Nanobody variants against a fungal NTF2 domain-containing protein

The surface this nanobody covered, on an NTF2 domain-containing protein from Agaricineae, was mostly loop, with stretches of helix and strand alongside, and it mixed charged side chains with hydrophobic ones. Every structure and binding outcome described here was computed, and none was measured.

Target sequence: MPPNSLPTFSHQKSLKESESTMSAAIVLPTLTNWTKNHITAIFQATNKADFTSSINAFLSDKASITLNGVKTSRAEFVSKVQAEKFDESGAVVSFISAVEVPKDGEQPVVAGSVGVSYNAIVAEGIVIRDAAITRQVTASVNVVIEQDPDVPKPPPSPIHGFFDGRRVMSLNQVSIEGPVPTQSA

Starting nanobody: QVQLQESGGGLVQPGGSLRLSCAASGFTLNKNRMYWVRQAPEKGLEWVSTISGFGGSTYYADSVKGRFTVSRDNAKNTLYLQMNSLKPEDAAQYYCAKNKGQFSSPIDFYRGQGTQVTVSS

The two are predicted to dock like this:
């Protein structure tokens, strides 16, 4: 029940319990922060299990993907991202810009579109004379985010923080890799 | 078993050209990021070039940019380094390299025996 539907409602215990329940249900990150957090988790993964978990928390099993103008299967996209991960230290991700368009402005965290651009500094797969070779991935990505009905909803529990069934259903990415800009040297 | 075998080195005059080859076995070059590194006396290993596994993007150290070109022939499972406008400072033992697997330590990588490039007048 909406917590603000009874503005003249007195401070009864039932109202406090209702507001507490409703507050817990709306703790989800914004679509933009959700997108940034998942992209960061994917790049920061340092083992295969964490990488796989991060991808599955981000992409729907049925996600449609375009990479650099070419339709790309989910499996091929994941394989390409995984192939760029060669070391156990993870990566540094810096976001440049973001644009968010909720599907329904009255429910802005439920579903919508997010465009982000970012740089990621990723170690190369070899180290020479105690120095890692690094490269920079620069990307602009647009995602369509929805509640994925295929994600099982956990039973209600007072010890669970929150459930987030949002997944990327459509991803369109343009990206390039190259040397890290020399300003940091 | 992963094996890399470099060839094509030799003696060349300054300004000359050489093409190095790296024959790979035990894996498919097509999907693997590959590196060229070199070792000159008293300088240790130095990164020269990288070719990405997917898409074939190429990268070069500043010291060789514009003079060296990395490529591969997937049908022959062979990596190449075309070296033009060679300088005395390019003289080194050249190795192709491949990391040992995703999420493995990058200190441990495969390389072959190398091929010697000598540049002298």
């Amino acid at each position: 029940m909406p917590p603000n539907s009874l503005p003249t409602f007195s401070h009864q215990k039932s109202l406090k319990e209702s507001e507490s329940t409703m507050s817990a249900a709306i703790v989800l990150p914004t679509l933009t922060n959700w997108t940034k957090n998942h992209i960061t988790a994917i790049f920061q993964a340092t083992n295969k299990a964490d990488f796989t978990s991060s991808i599955n928390a981000f992409l729907s099993d049925k996600a449609s993907i375009t990479l650099n103008g070419v339709k790309t299967s989910r499996a091929e996209f994941v394989s390409k991202v995984q192939a760029e991960k060669f070391d156990e230290s993870g990566a540094v991700v810096s976001f440049i810009s973001a644009v968010e368009v909720p599907k329904d402005g009255e429910q802005p965290v439920v579903a919508g579109s997010v465009g982000v651009s970012y740089n990621a500094i990723v170690a190369e797969g070899i180290v020479i004379r105690d120095a890692a070779i690094t490269r920079q991935v620069t990307a602009s990505v647009n995602v369509v985010i929805e509640q994925d009905p295929d994600v099982p909803k956990p039973p209600p529990s007072p010890i669970h923080g929150f459930f987030d069934g949002r997944r990327v259903m459509s991803l369109n990415q343009v990206s390039i890799e190259g040397p890290v800009p020399t300003q940091s040297a | 078993q992963v094996q890399l075998q470099e060839s094509g080195g030799g003696l060349v005059q300054p300004g000359g050209s050489l093409r190095l080859s790296c024959a790979a076995s035990g894996f498919t070059l097509n999907k693997n990021r590959m590196y060229w590194v070199r070792q000159a006396p008293e300088k240790g290993l130095e990164w020269v070039s990288t070719i990405s596994g997917f898409g074939g993007s190429t990268y070069y150290a500043d010291s060789v940019k514009g003079r060296f070109t990395v490529s591969r022939d997937n049908a022959k499972n062979t990596l190449y380094l075309q070296m033009n406008s060679l300088k005395p400072e390019d003289a080194a033992q050249y190795y192709c390299a491949k990391n040992k697997g995703q999420f493995s330590s990058p200190i441990d990588f495969y390389r072959g025996q190398g091929t010697q490039v000598t540049v002298s007048s």

Numbering runs sequentially along each chain, with no antibody scheme. At the start, the binder's CDR1 faced target Glu84, Glu124 and Glu177, CDR2 reached from Lys80 to Gly178, and CDR3 spanned the target from Thr46 to Val127. Each variant was built on and compared with the template, meaning the best design up to that point.

I'd call arginine 33 to tyrosine with phenylalanine 54 to arginine a heavy loser for predicted binding. In the template, Arg33 formed salt bridges with target Glu84, Glu124 and Glu177, while Phe54 rested on the target helix at Lys80 and Ala83. The variant could not be placed reliably, and either swap may have been responsible.

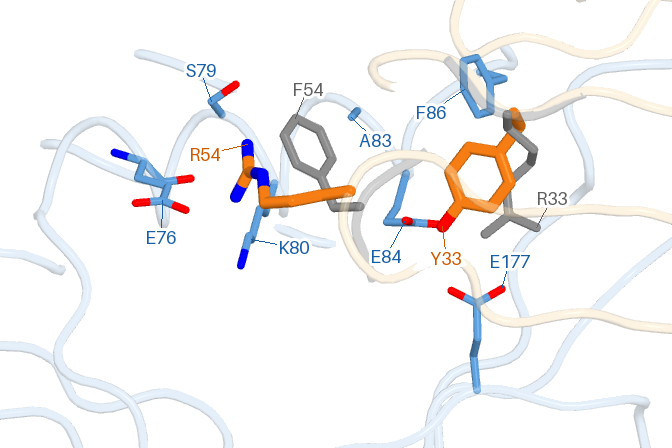
Arginine 33 to tyrosine and phenylalanine 54 to arginine, laid onto the template's pose near target Lys80, Ala83, Glu84 and Glu177, with old side chains gray, new ones orange and target residues blue. In every panel, a dashed line is a polar contact in that particular model; only those that persist from model to model count as bonds in the text.

The outcome of arginine 33 to glutamate was a large predicted loss of binding. No dependable complex emerged. The swap put a negative charge where the arginine had paired with the target's glutamates, so I infer that attraction gave way to repulsion.

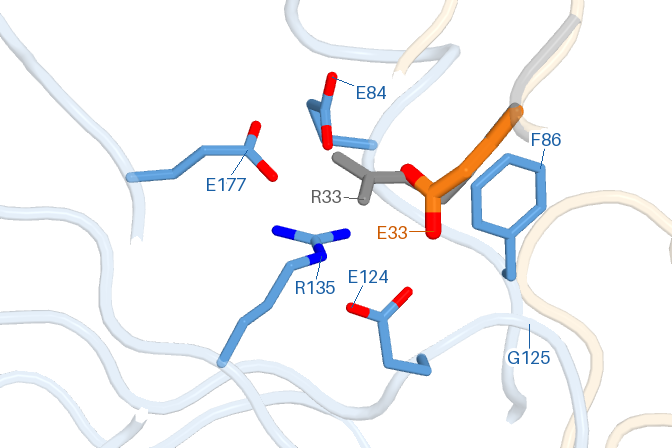
Arginine 33 to glutamate, laid onto the template's pose beside target Glu84, Glu124, Arg135 and Glu177.

By the model's reckoning, the phenylalanine 103 to glutamate variant was a far weaker binder than the template. This CDR3 ring had nestled against target Thr46, Asn47, Lys48, Phe51 and Lys85, with a backbone hydrogen bond to Lys85. The variant found no convincing position. Despite the lysines, this niche probably suits a nonpolar ring better than a carboxylate, which is costly to strip of water.

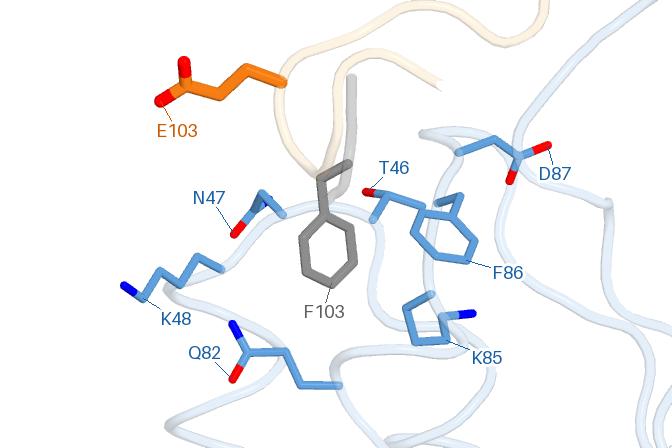
Phenylalanine 103 to glutamate, laid onto the template's pose among target Thr46, Asn47, Lys48 and Lys85.

For phenylalanine 54 to serine with serine 105 to glycine, predicted binding was much lower. Binder Phe54 had covered target Lys80 and Ala83, whereas Ser105 only grazed target Glu88. The new arrangement was too uncertain to read. Losing the ring could have cost packing and glycine could have loosened CDR3, but I could not separate the two.

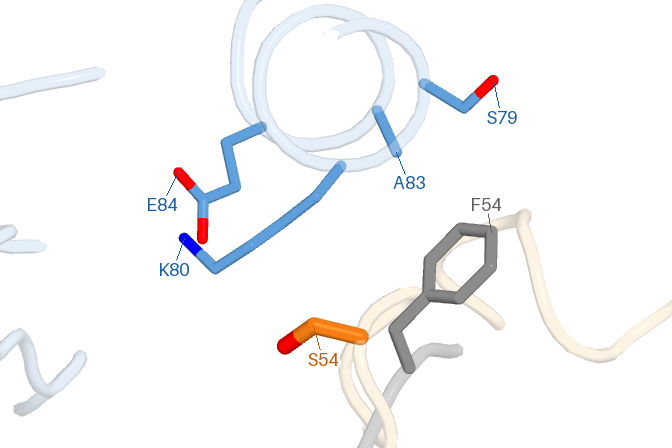
Phenylalanine 54 to serine, with target Ser79, Lys80, Ala83 and Glu84.

I'd call serine 57 to threonine neutral for predicted binding. The CDR2 serine had no lasting contact with the target, and threonine, one methyl group larger, merely brushed target Glu177. The starting design remained the template.

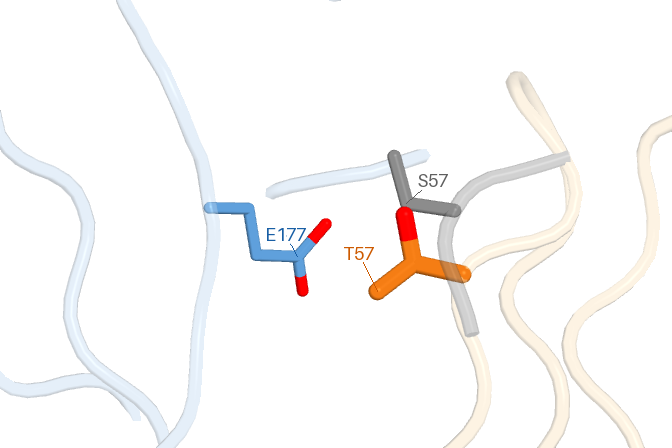
Serine 57 to threonine, beside target Glu177.

The outcome of phenylalanine 54 to tyrosine with serine 57 to threonine was a predicted gain in binding. Tyr54 kept an aromatic ring on target Lys80 and Ala83, and Thr57 now leaned on target Glu177. Nearby, the backbone of binder Gly53 gained a hydrogen bond to target Glu84. Since threonine alone had done little, the tyrosine or the combination presumably mattered. Both swaps went into the template.

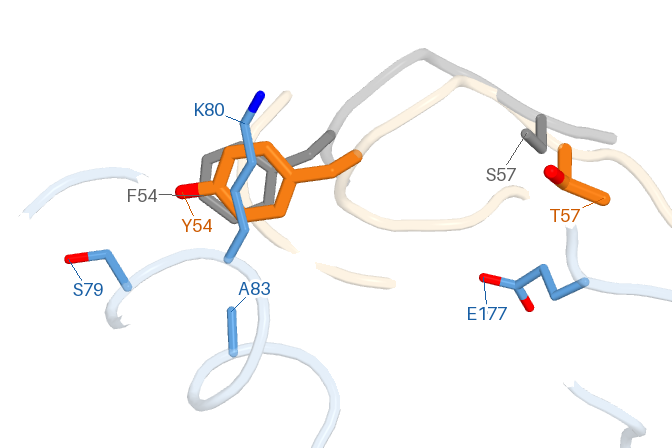
Phenylalanine 54 to tyrosine and serine 57 to threonine, with target Lys80, Ala83 and Glu177.

By the model's reckoning, the phenylalanine 109 to alanine variant bound far more weakly than the template. Phe109, in CDR3, had lain against target Ile126 and Ile128, and without it the binder had no trustworthy placement. A methyl group was probably too small to cover those hydrophobic side chains.

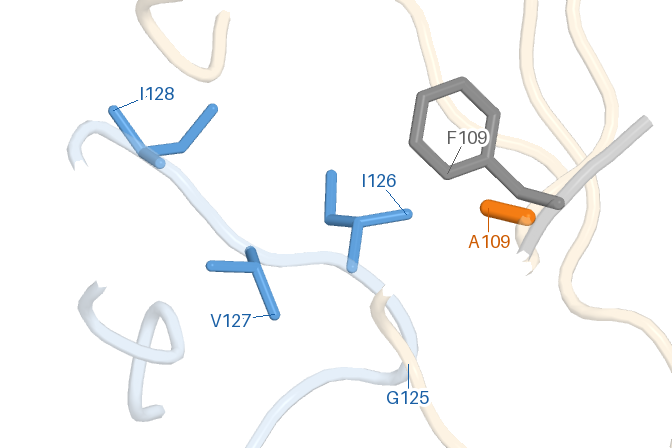
Phenylalanine 109 to alanine, by the target loop from Gly125 to Ile128.

For phenylalanine 103 to glycine, computed binding was much lower. Glycine held none of the ring's contacts around target Phe51 and Lys85, and the binder shifted, losing the salt bridge from its Arg33 to target Glu84. That suggested the ring helped fix the nanobody's orientation.

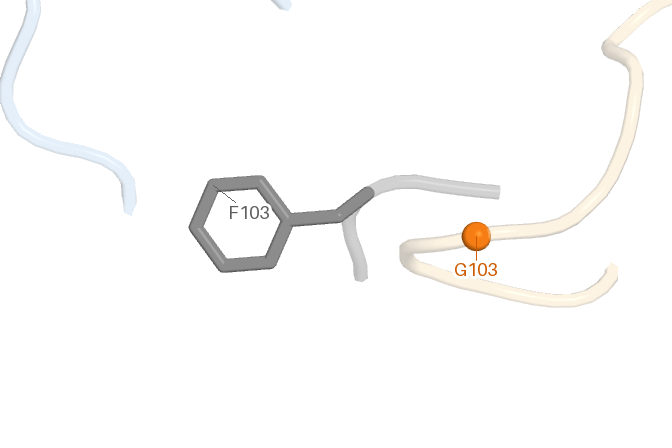
Phenylalanine 103 to glycine, with the old binder laid onto the new pose and no target residue near enough to draw.

I'd call glycine 53 to tyrosine a loser for predicted binding. Glycine had bonded to target Glu84 through its backbone. Tyrosine hydrogen bonded to Glu84 and the target's Lys80 backbone and pressed against Lys80 and Ala83, but binder Arg33 lost its salt bridge to Glu84. The bulky ring may have bought its contacts by disturbing a more valuable one.

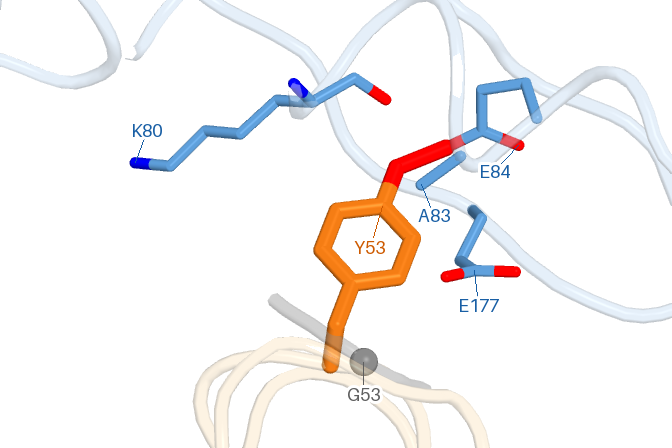
Glycine 53 to tyrosine, with target Lys80, Ala83, Glu84 and Glu177.

The outcome of serine 52 to histidine with asparagine 99 to valine was a large loss of modelled binding. Ser52 had sat at the fringe of target Glu84 and Glu177, while Asn99 touched target Phe86 and Gly125 and hydrogen bonded to the latter's backbone. No reliable structure resulted. Valine's side chain cannot make that bond and histidine may have been crowded, so either could be to blame.

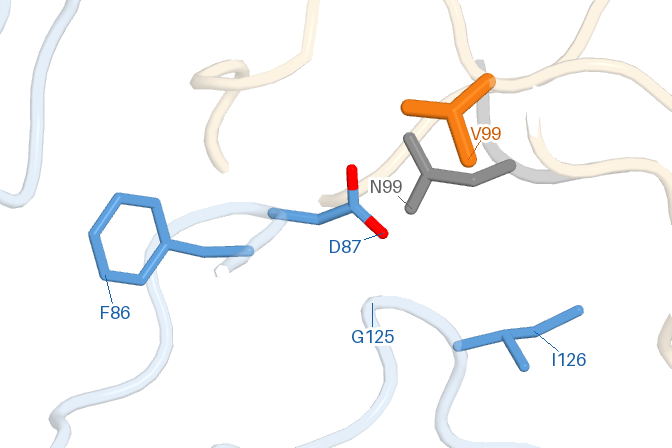
Asparagine 99 to valine, with target Phe86, Asp87, Gly125 and Ile126.

By the model's reckoning, the proline 106 to arginine variant was a stronger binder than the template. Arginine kept proline's packing against target Ile126 and Val127 and its backbone bond to Val127. It also reached target Phe86, Ala123 and Gly125 and hydrogen bonded to the backbones of Glu124 and Ile133. A long side chain tipped with hydrogen bond donors apparently suited this loop, even without a salt bridge. Binder Gly53 lost its bond to target Glu84, but Arg106 was carried forward.

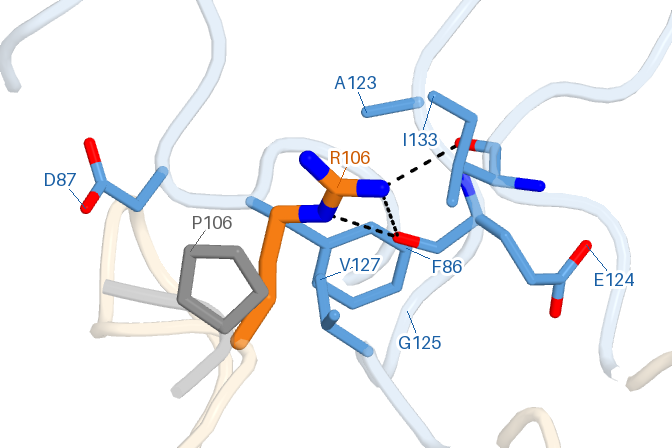
Proline 106 to arginine, among target Phe86, Ala123, Glu124, Val127 and Ile133.

For glycine 53 to alanine, predicted binding was higher. The template's glycine no longer engaged the target steadily, and alanine restored the backbone hydrogen bond to target Glu84. Binder Trp47 also picked up target Asp130. I suspect the methyl group steadied CDR2 without tyrosine's bulk. Ala53 joined the template.

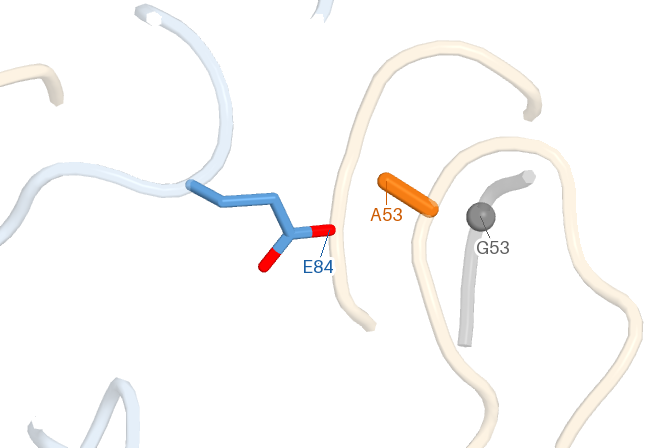
Glycine 53 to alanine, next to target Glu84.

I'd call phenylalanine 103 to methionine a loser for modelled binding. Methionine left the ring's niche to lie against target Asp87, and the backbone bond to target Lys85 disappeared, as did binder Arg33's bridge to target Glu84. Hydrophobicity alone seemed insufficient without the flat, rigid ring.

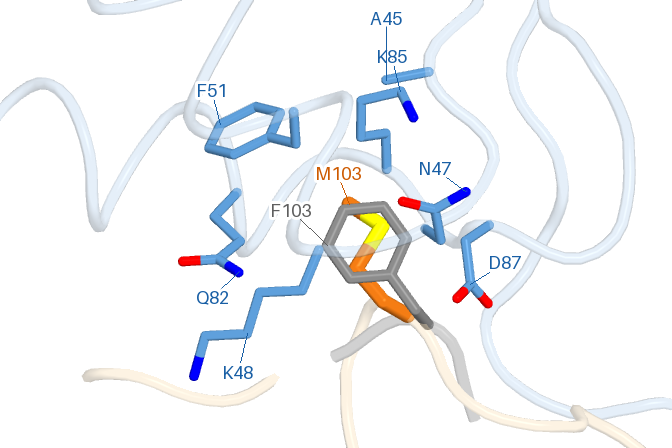
Phenylalanine 103 to methionine, with target Lys48, Phe51, Lys85 and Asp87.

The outcome of serine 105 to lysine with arginine 106 to proline was a predicted loss of binding. Lysine, like serine, only skimmed target Asp87. Proline held on to target Ile126 and Val127 but gave up arginine's wider reach, including Phe86, Ala123 and Ile133. That agreed with the earlier single swap at 106, although the lysine may have contributed.

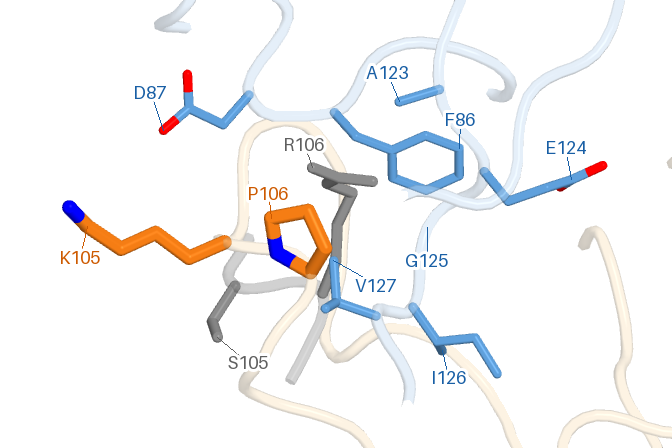
Serine 105 to lysine and arginine 106 to proline, with target Phe86, Asp87 and Ala123 through Val127.

By the model's reckoning, the phenylalanine 103 to serine variant was a much weaker binder than the template. It settled into no credible complex. A small polar side chain presumably could not replace the ring's broad contact with target Thr46, Lys48, Phe51 and Lys85.

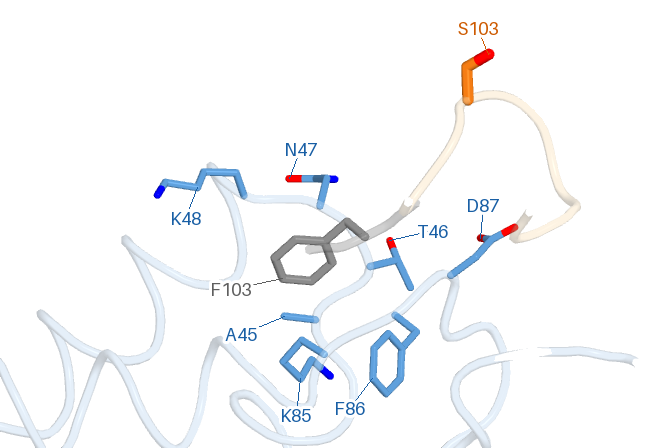
Phenylalanine 103 to serine, laid onto the template's pose near target Thr46, Asn47, Lys48 and Lys85.

For tyrosine 59 to isoleucine, predicted binding was lower. Both side chains lay on target Gly178 and Pro179, but only tyrosine hydrogen bonded to target Glu177. The missing hydroxyl was a plausible cause, though binder Trp47 also lost its backbone bond to target Arg129.

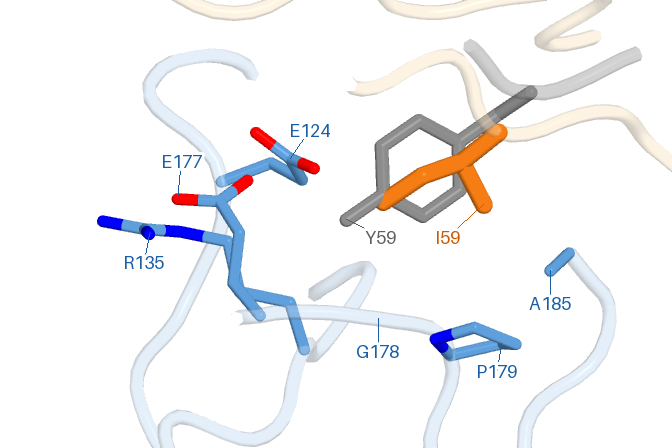
Tyrosine 59 to isoleucine, with target Arg135, Glu177, Gly178 and Pro179.

I'd call tyrosine 35 to valine a serious loser for predicted binding. The CDR1 tyrosine had stretched along target Glu124, Gly125 and Ile126, hydrogen bonding to Glu124 and the Gly125 backbone. Valine retained only Ile126, and binder Phe103 lost its backbone bond to target Lys85. This position appeared to need both length and a polar tip.

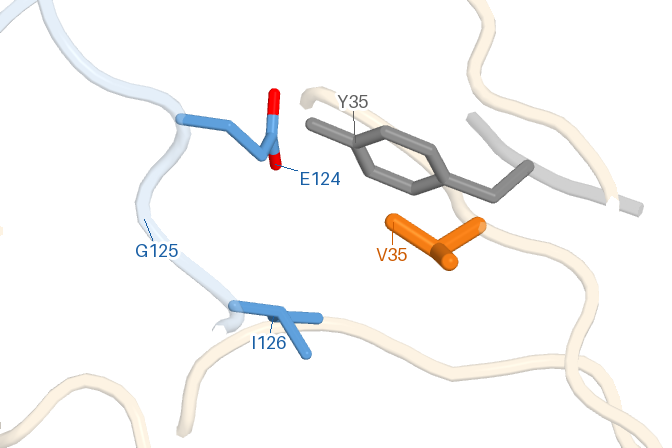
Tyrosine 35 to valine, beside target Glu124, Gly125 and Ile126.

The outcome of phenylalanine 103 to glycine, now on the template carrying Ala53 and Arg106, was a predicted loss of binding. The ring's contacts dwindled to a faint touch on target Thr46, while binder Arg106 gained a salt bridge to target Glu88. That may have made the drop milder than glycine's earlier one, but the contacts did not explain why serine fared worse on this same template.

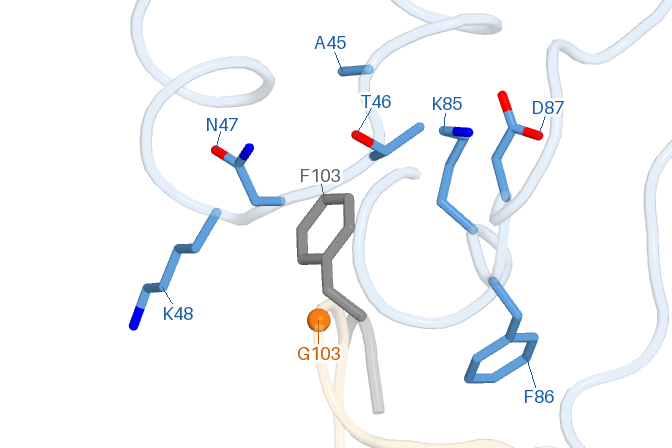
Phenylalanine 103 to glycine, with target Thr46, Lys48, Lys85 and Asp87.

The best design overall combined glycine 53 to alanine, phenylalanine 54 to tyrosine, serine 57 to threonine and proline 106 to arginine. It was predicted to bind far better than the start, with a confidently modelled interface.

Final nanobody: QVQLQESGGGLVQPGGSLRLSCAASGFTLNKNRMYWVRQAPEKGLEWVSTISAYGGTTYYADSVKGRFTVSRDNAKNTLYLQMNSLKPEDAAQYYCAKNKGQFSSRIDFYRGQGTQVTVSS

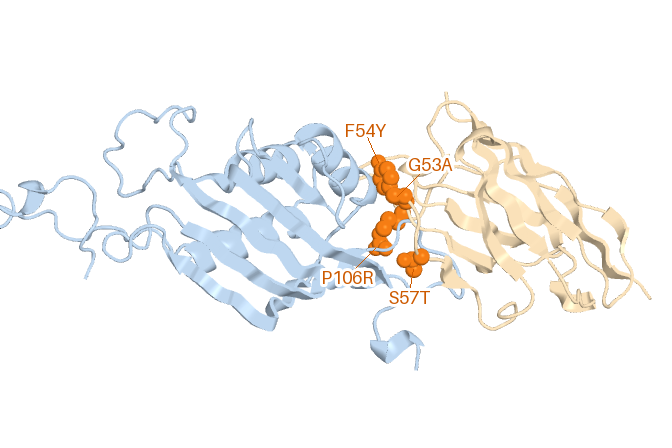
The whole final complex, with the target pale blue, the binder pale orange and the side chains that differ from the start as orange spheres.

Taken together, the predictions favored a binder with a positive Arg33 facing the target's glutamates and an aromatic Phe103 in the niche by target Phe51 and Lys85. Along the target stretch from Glu124 to Ile128, they favored the binder's hydrogen-bonding Tyr35, long Arg106 and large hydrophobic Phe109, with Asn99 and framework Trp47 also in contact. In CDR2 they preferred a small alanine at 53, Tyr54 paired with Thr57, and Tyr59 bonding to target Glu177. They argued against a negative charge at binder position 33, a bulky ring at 53, and trading the rings at 35, 59, 103 or 109 for smaller or more flexible side chains.